Q: The target is UPF0147 protein EU530_00830: MPRKTKKQISEEITETLEQANYLLDQISGDNSVPRNIRRVTGEATEAINNDEESPAVNASNAISLLDDLSQDPNCPLHTRTRIYQILSLLEQIKD

The starting antibody Fv is: VH: QVQLVQSGAEVKKPGASVKVSCKASGYTFTDDVIHWVRQAPGQGLEWMGYINLSISRAKYNEKFRGKATMTSDTSASTAYMELSSLRSDDTAVYYCARAGDGTDDLAYWGQGTTVTVSS VL: DIVMTQSPSTLSASVGDRVTITCKASQDISKDLAWYQQKPGKAPKLLISDADKLESGVPSRFSGSGSGTEFTLTISSLQPDDFATYFCQQYFYPPMTFGQGTKLEIK

Predicted starting complex, target first:
């Protein structure tokens, strides 16, 4: 596998976080989603946008929040699907 | 029912600014993502960005960063978009829109606000 | 940015015709595509969500299909009320982008 430059890695992280932010916003701004789930997804948004930590630390914190949410029996099916998509994106962010 | 009502048409001179409002109503919750979409005369639709009303955080299409400022008043379920340093090519109809429950498409649209920029 | 390319740009058809409009995405967007109808002076109206889900109140002569990069909107029997401009839109990845539009003119 070809070695990526620091610039390529940073651009990939930015794009991944952009998509994760979008999917999180679609959950927290959806009135059909239970309030506790909307609140936790808002906390995940804050975690991935934390300017005081690395993207990898931010992703790890958000993953922890979202893993718990994916196990919630009250989580609607369409929301659970989005959470798995977000988790898949955030797991790409290393180091 | 769910309804988005926008402020009225505006005529502005180049260099001025304009602030368009979009009030959501017809349901008990104010947690929304409000998108802004523009349509220049005779042209297609162009996504400008959105604001997440529940956390008061905006995401912009990079083309409009610095031109548009999206804000909200959560107590009034109202989103705002301010356009600065208006030019004649900012002449357009500006729509607000929101997704349907459990979807990401734009199920509900405001009536549009025509902004005309002329000398 | 994900580029959405519609074809054709303009389509002339008669009442009763079967009409197909296509939309191509510059990358895989799964089924995160909507179709809108817009009449002059009006806001767009959502017809199809998630590539193939017909919105409530939309006549059953409208249907959507596709996944990945190629999508179609079909009107099985064109009615006079169907002359309008049609837009596809992806909501898979920001910035959200629309196709350039297809103007459907009734002969």
């Amino acid at each position: 596998m070809p070695r990526k430059t620091k610039k390529q890695i940073s651009e990939e992280i930015t794009e991944t976080l952009e998509q994760a932010n979008y999917l999180l916003d679609q959950i927290s701004g959806d009135n059909s989603v239970p309030r506790n789930i909307r609140r936790v997804t808002g906390e995940a948004t804050e975690a991935i946008n934390n300017d005081e930590e690395s993207p990898a630390v931010n992703a790890s914190n958000a993953i922890s929040l979202l893993d718990d949410l994916s196990q919630d029996p009250n989580c609607p099916l369409h929301t659970r699907t989005r959470i798995y998509q977000i988790l898949s994106l955030l797991e790409q962010i290393k180091d | 029912q769910v309804q988005l009502v926008q402020s009225g048409a505006e005529v502005k001179k180049p260099g001025a600014s304009v602030k368009v409002s979009c009030k959501a109503s017809g349901y008990t919750f104010t947690d929304d993502v409000i998108h802004w979409v523009r349509q220049a005369p005779g042209q297609g639709l162009e996504w400008m960005g959105y604001i997440n009303l529940s956390i008061s955080r905006a995401k912009y299409n990079e083309k409009f960063r610095g031109k548009a400022t999206m804000t909200s008043d959560t107590s009034a379920s109202t989103a705002y978009m301010e356009l600065s340093s208006l030019r004649s090519d900012d002449t357009a109809v500006y729509y607000c829109a929101r997704a349907g429950d459990g979807t990401d498409d734009l199920a509900y649209w405001g009536q549009g606000t025509t902004v005309t920029v002329s000398s | 940015d994900i580029v959405m390319t519609q074809s054709p740009s303009t389509l002339s058809a008669s009442v009763g015709d079967r009409v197909t409009i296509t939309c191509k995405a510059s990358q895989d967007i799964s089924k995160d595509l909507a179709w809108y109808q817009q009449k002059p002076g009006k806001a767009p109206k959502l017809l199809i969500s998630d590539a193939d889900k017909l919105e409530s109140g939309v006549p059953s002569r409208f249907s959507g299909s596709g996944s990945g990069t190629e999508f179609t909107l079909t009107i099985s029997s064109l009615q006079p009320d169907d002359f309008a401009t049609y837009f596809c839109q992806q909501y898979f990845y920001p910035p959200m982008t629309f196709g350039q539009g297809t103007k459907l003119e009734i002969k």

A: All structures and binding effects here come from computer modelling, not measurement.

Q: Numbering each chain sequentially, how does heavy D32Y change binding?

A: It is predicted to erode binding severely. Heavy Asp32, in CDR-H1, only grazes target Gly29 and Asn31, and with tyrosine the antibody has no reliable placement. There may be too little room for a ring, though such light contacts don't establish that.

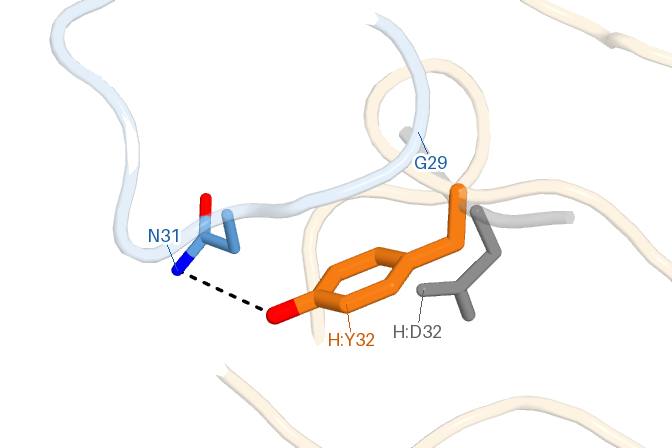
Heavy D32Y beside target Gly29 and Asn31, with the old side chain gray, the new one orange and target residues blue. Only one of the repeated predictions is pictured each time, with dashes for its possible hydrogen bonds; the description keeps to bonds found in a majority of the models.

Q: Is binding lower or higher after heavy Y27N with light P94G?

A: Much lower, by prediction. Heavy Tyr27 in CDR-H1 brushes target Asn31, while light Pro94 in CDR-L3 rests against target Tyr22. The mutant's binding geometry is uncertain. Glycine could remove that packing and loosen the loop, but either substitution may be responsible.

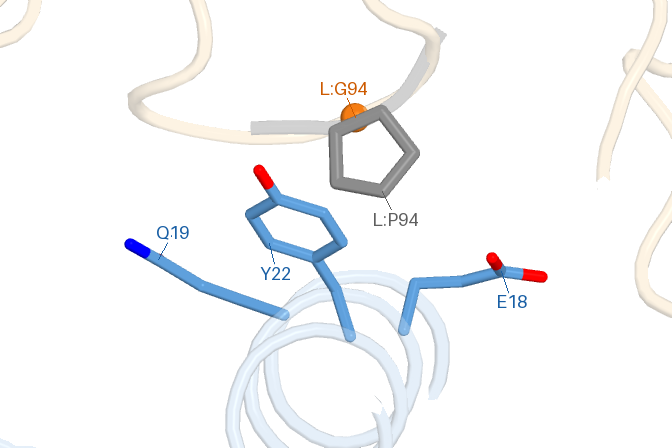
Light P94G, overlaid on the template's pose, near target Glu18, Gln19 and Tyr22.

Q: What is the effect of heavy R57V with light Y93R?

A: Negative, in the model. Heavy Arg57 in CDR-H2 forms a salt bridge with target Asp25, hydrogen-bonds to Asn21 and lies against Thr45. Light Tyr93 in CDR-L3 hydrogen-bonds to the target's Glu15 backbone and meets Gln19. The new contacts are unresolved. Valine cannot supply arginine's polar interactions, which may contribute.

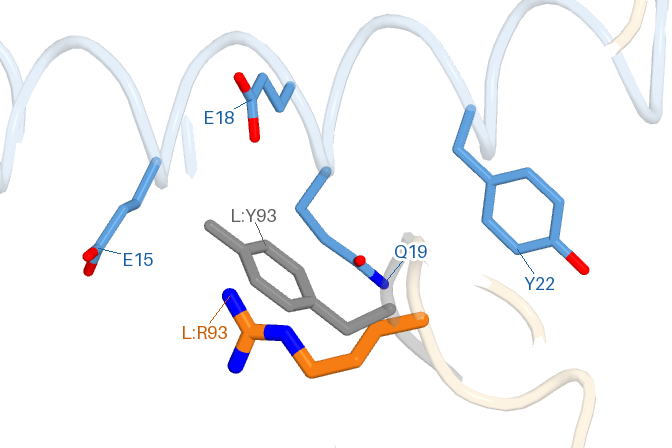
Light Y93R with target Glu15, Glu18, Gln19 and Tyr22.

Q: Should I worry about pairing heavy D32Y with light Y93R?

A: Yes, binding is predicted to worsen. The pair replaces heavy Asp32's faint contacts and light Tyr93's bond to target Glu15, with no dependable arrangement emerging. The loss is smaller than with D32Y alone, tentatively suggesting that the arginine compensates in part.

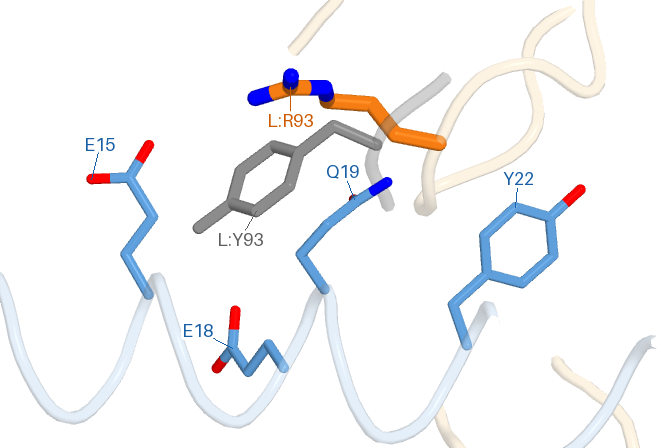
Light Y93R near target Glu15, Glu18, Gln19 and Tyr22.

Q: Can you tell me whether heavy D104F damages the interface?

A: No, it is expected to benefit binding, and this mutant becomes the template. Heavy Asp104 in CDR-H3 touches target Gln26 and forms a salt bridge with Arg82. Phenylalanine gives up the bridge and lies across target Tyr22, Asp25 and Gln26. An uncharged side chain may sit more comfortably beside acidic Asp25.

Elsewhere, heavy Asp31 gains a backbone hydrogen bond with target Arg38, and heavy Val33 and Ile55 settle against target Ser28 and Glu46, respectively. Heavy Asn52 and Gly102 lose their respective hydrogen bonds to target Ser28 and Ser32.

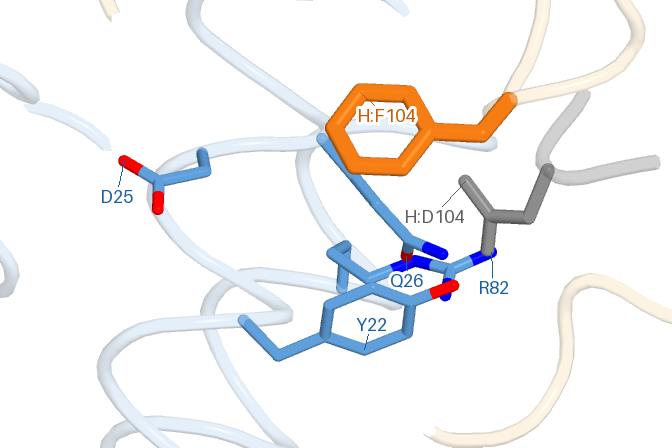
Heavy D104F among target Tyr22, Asp25, Gln26 and Arg82.

Q: Briefly, how do heavy D31L and Y50V together change binding?

A: They sharply erode predicted binding. Heavy Asp31 engages target Arg38, and heavy Tyr50 in CDR-H2 lies against target Tyr22 and Asp25, hydrogen-bonding to the latter. No convincing complex emerges. Leucine removes a charge complementary to arginine, and valine lacks both ring and hydroxyl, so either could be costly.

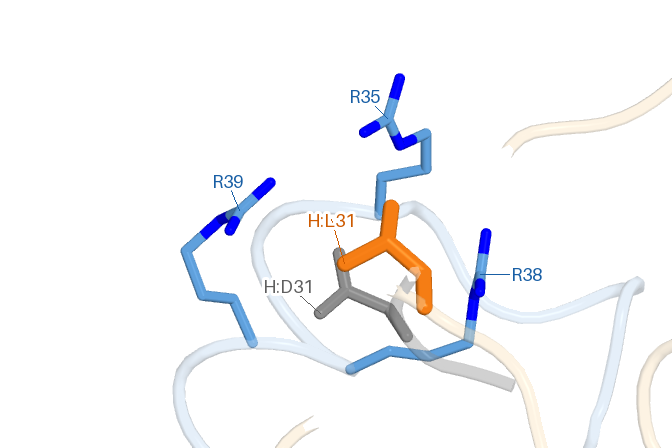
Heavy D31L, overlaid on the template's pose, near target Arg35, Arg38 and Arg39.

Q: Is binding lower or higher with heavy V33Y and S54T?

A: Far lower, as modelled. Heavy Val33 fits against target Ser28 and Gly29, while heavy Ser54 skims target Ser28 and Gly42. Both substitutions add bulk close to the target's helices. Crowding is plausible, but the mutant's structure is too uncertain to show it.

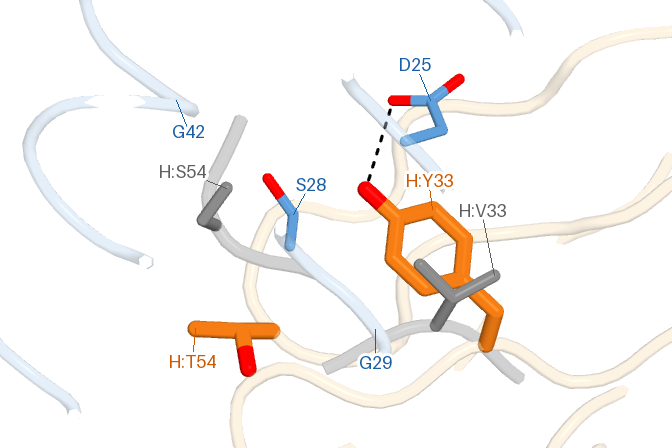
Heavy V33Y and S54T beside target Asp25, Ser28, Gly29 and Gly42.

Q: What is the effect of heavy G102K with F104M, in short?

A: Strongly negative, by prediction. Heavy Gly102 sits lightly against target Asp30, and heavy Phe104 covers target Tyr22, Asp25 and Gln26. Neither replacement can be placed reliably. Lysine might seem suited to Asp30, but the loop may need glycine's flexibility, and methionine's share is unknown.

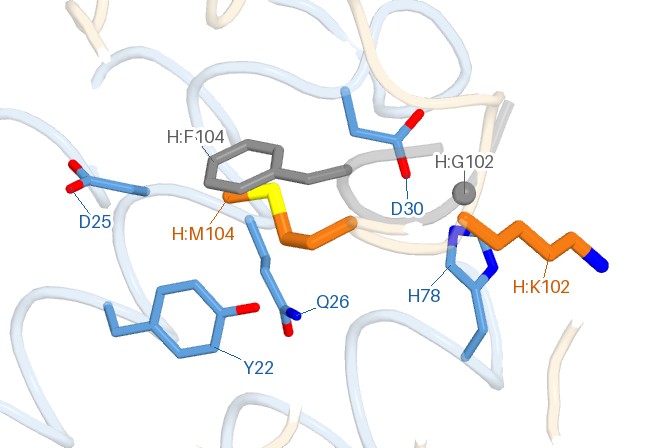
Heavy G102K and F104M with target Tyr22, Asp25, Gln26, Asp30 and His78.

Q: Is heavy R98I anything to worry about?

A: Yes, binding is predicted to weaken. Arginine and isoleucine at this CDR-H3 position both just reach target Asn31, so the contacts don't explain the loss.

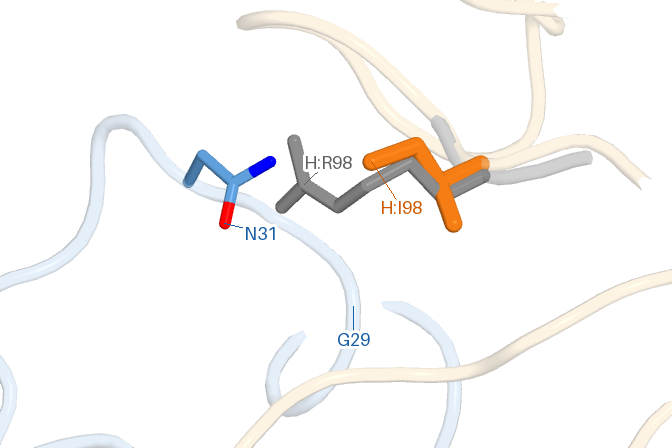
Heavy R98I near target Gly29 and Asn31.

Q: Does heavy R57H damage the interface?

A: Yes, modelled binding suffers. In this template, heavy Arg57 rests on target Asn49 and hydrogen-bonds to it. Histidine only brushes target Asn21, Asp25 and Thr45, probably lacking the reach. Light Met96 gains packing with target Tyr22, but heavy Asp31 loses its backbone bond with target Arg38, and packing at target Ser28 and Glu46 recedes.

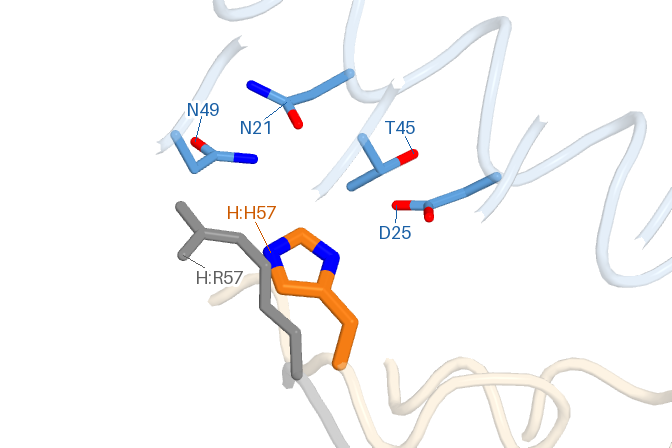
Heavy R57H with target Asn21, Asp25, Thr45 and Asn49.

Q: How does heavy D32K with F104Q change binding?

A: It greatly erodes computed binding. Heavy Asp32 now skirts target Ser28 and Gly29, and lysine reverses its charge. Glutamine removes the ring lying on target Tyr22, Asp25 and Gln26. The resulting complex is poorly defined, and this pair alone cannot separate the effects.

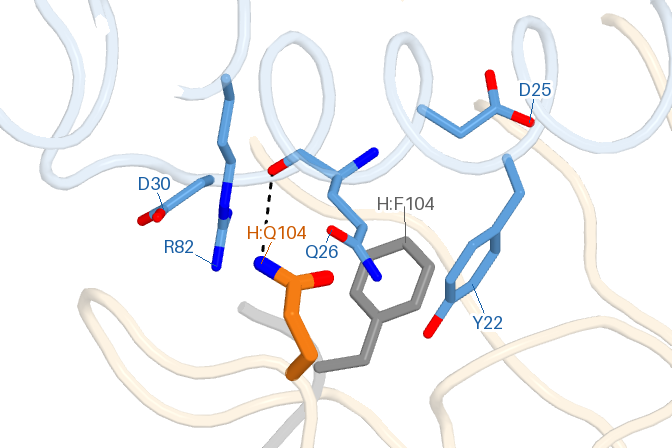
Heavy F104Q among target Tyr22, Asp25, Gln26, Asp30 and Arg82.

Q: Is binding lower or higher after heavy D32H with F104K?

A: Much lower, in the prediction. The same template contacts are at stake, and no trustworthy new ones appear. Histidine may crowd heavy position 32, while lysine could be repelled by target Arg82.

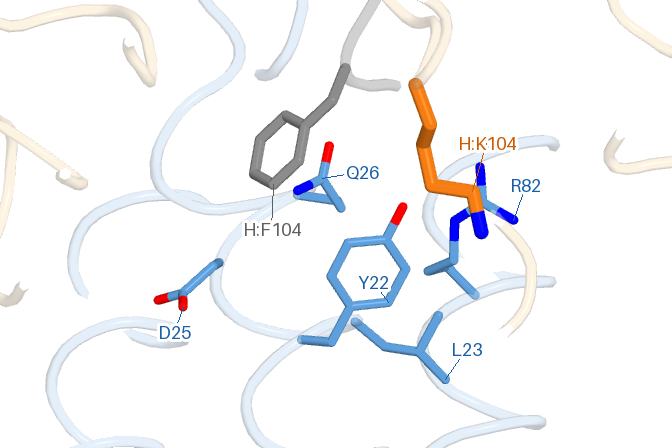
Heavy F104K beside target Tyr22, Leu23, Asp25, Gln26 and Arg82.

Q: In a word or two, what does heavy I55R do?

A: The predicted effect is very negative. Heavy Ile55 in CDR-H2 nestles against target Gly42, Thr45 and Glu46. The mutant finds no clear docking position. Despite the nearby glutamate, a long, charged side chain may not fit against this helix.

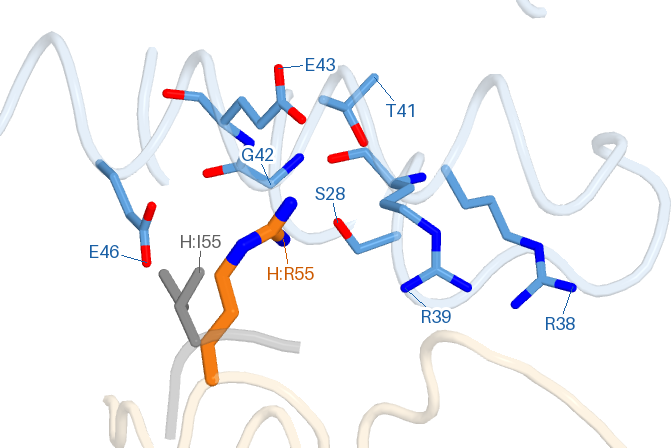
Heavy I55R, overlaid on the template's pose, near target Arg38, Arg39, Gly42 and Glu46.

Q: Should I be concerned about heavy V33N with R57V?

A: Yes, binding is predicted to fall steeply. Heavy Val33 contacts target Ser28 and Gly29, and heavy Arg57 bonds to target Asn49. Where their replacements sit is unclear. Polar asparagine may pack poorly and valine cannot keep that bond, so both could contribute.

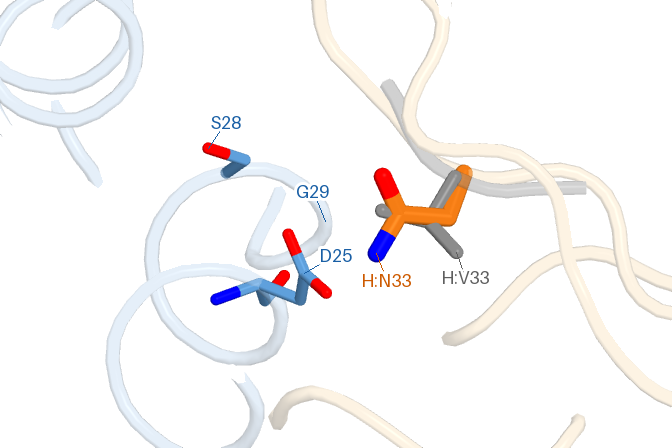
Heavy V33N, overlaid on the template's pose, beside target Asp25, Ser28 and Gly29.

Q: Can you say whether heavy F104Q alone harms the interface?

A: No, predicted binding holds about level, and the template keeps phenylalanine. Glutamine trades contact with target Tyr22 and Asp25 for a hydrogen bond to Gln26 and packing against Gln26 and Arg82. Heavy Asn52 regains its bond to target Ser28, while heavy Asp31 loses its backbone bond with target Arg38. A ring thus seems optional, which points to D32K as the main liability in the earlier pair.

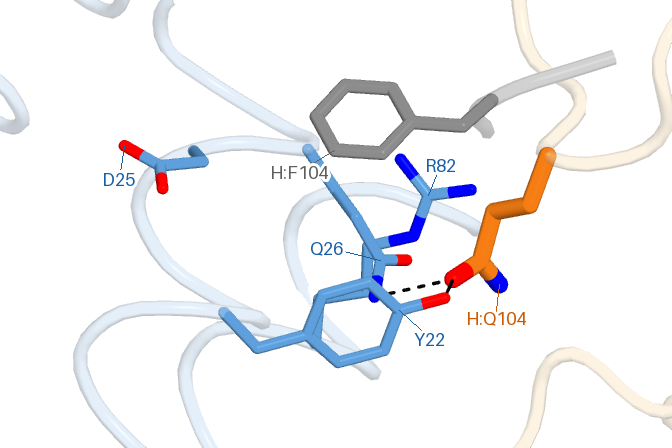
Heavy F104Q with target Tyr22, Asp25, Gln26 and Arg82.

Q: How do light Y93R and M96L together change binding?

A: They boost predicted binding, and both join the template. In CDR-L3, Leu96 sits against target Tyr22, which methionine hardly reaches. Light Arg93 only grazes target Gln19 and Tyr22, whereas tyrosine rests on Gln19. Heavy Thr103 also loses packing, and light Tyr91 a backbone bond, with target Gln26. Closer leucine packing or arginine's attraction to target Glu15 and Glu18 may outweigh those losses, but neither is isolated here.

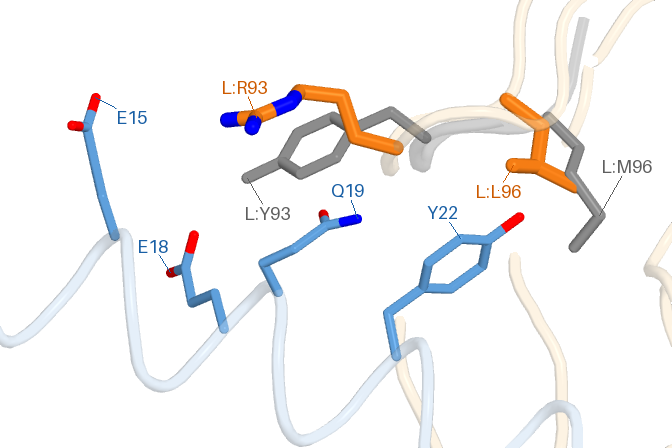
Light Y93R and M96L near target Glu15, Glu18, Gln19 and Tyr22.

Q: Is binding lower or higher after heavy T103D with D105A?

A: Higher, as modelled, and both are kept. Heavy Thr103 brushes target Gln26 and Arg82, while its replacement just reaches target Asp30. Heavy position 105 has no consistent contact before or after. Nearby, heavy His35 gains a hydrogen bond to target Gln26, and heavy Phe104 adds packing with target Leu23 and Arg82, although heavy Ile55 and Arg57 lose some packing. Moving the negative charge along CDR-H3 may help indirectly by reseating the loop.

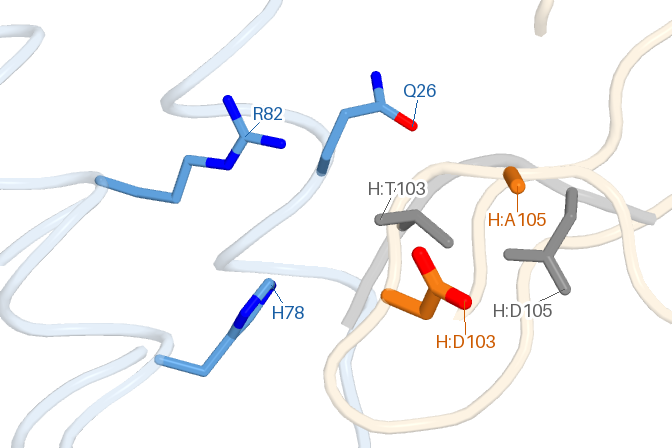
Heavy T103D and D105A with target Gln26, His78 and Arg82.

Q: Which design comes out best overall?

A: The one carrying heavy T103D, D104F and D105A with light Y93R and M96L. It is predicted to bind far better than the start, with a confidently modelled interface: VH: QVQLVQSGAEVKKPGASVKVSCKASGYTFTDDVIHWVRQAPGQGLEWMGYINLSISRAKYNEKFRGKATMTSDTSASTAYMELSSLRSDDTAVYYCARAGDGDFALAYWGQGTTVTVSS VL: DIVMTQSPSTLSASVGDRVTITCKASQDISKDLAWYQQKPGKAPKLLISDADKLESGVPSRFSGSGSGTEFTLTISSLQPDDFATYFCQQYFRPPLTFGQGTKLEIK

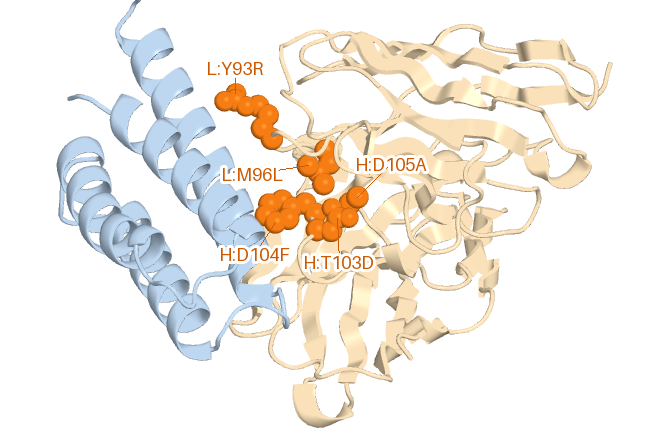
The whole final complex, target pale blue and binder pale orange, with side chains that differ from the start as orange spheres.

Q: What does this target want from a binder?

A: The predictions favor aromatic and nonpolar packing around target Tyr22, supplied by heavy Tyr50 and Phe104 and light Pro94 and Leu96. Heavy position 104 seems to prefer an uncharged side chain, with glutamine about matching phenylalanine where compared. Hydrogen bonds border this patch, from heavy Tyr50 and Asn52 to target Asp25, heavy His35 to target Gln26, and the heavy Gly102 backbone to target Asp30. Complementary charges complete it, with heavy Asp31, light Asp32 and light Arg93 pairing with target Arg38, Arg82 and Glu15, respectively.

On the heavy chain, the predictions favor keeping Asp32, Ile55, Arg57 and Arg98, even where direct contact is slight. They disfavor bulky or positive residues at position 32 and arginine at 55. Keeping heavy Val33 and Gly102 also looks prudent, though that evidence comes only from paired substitutions.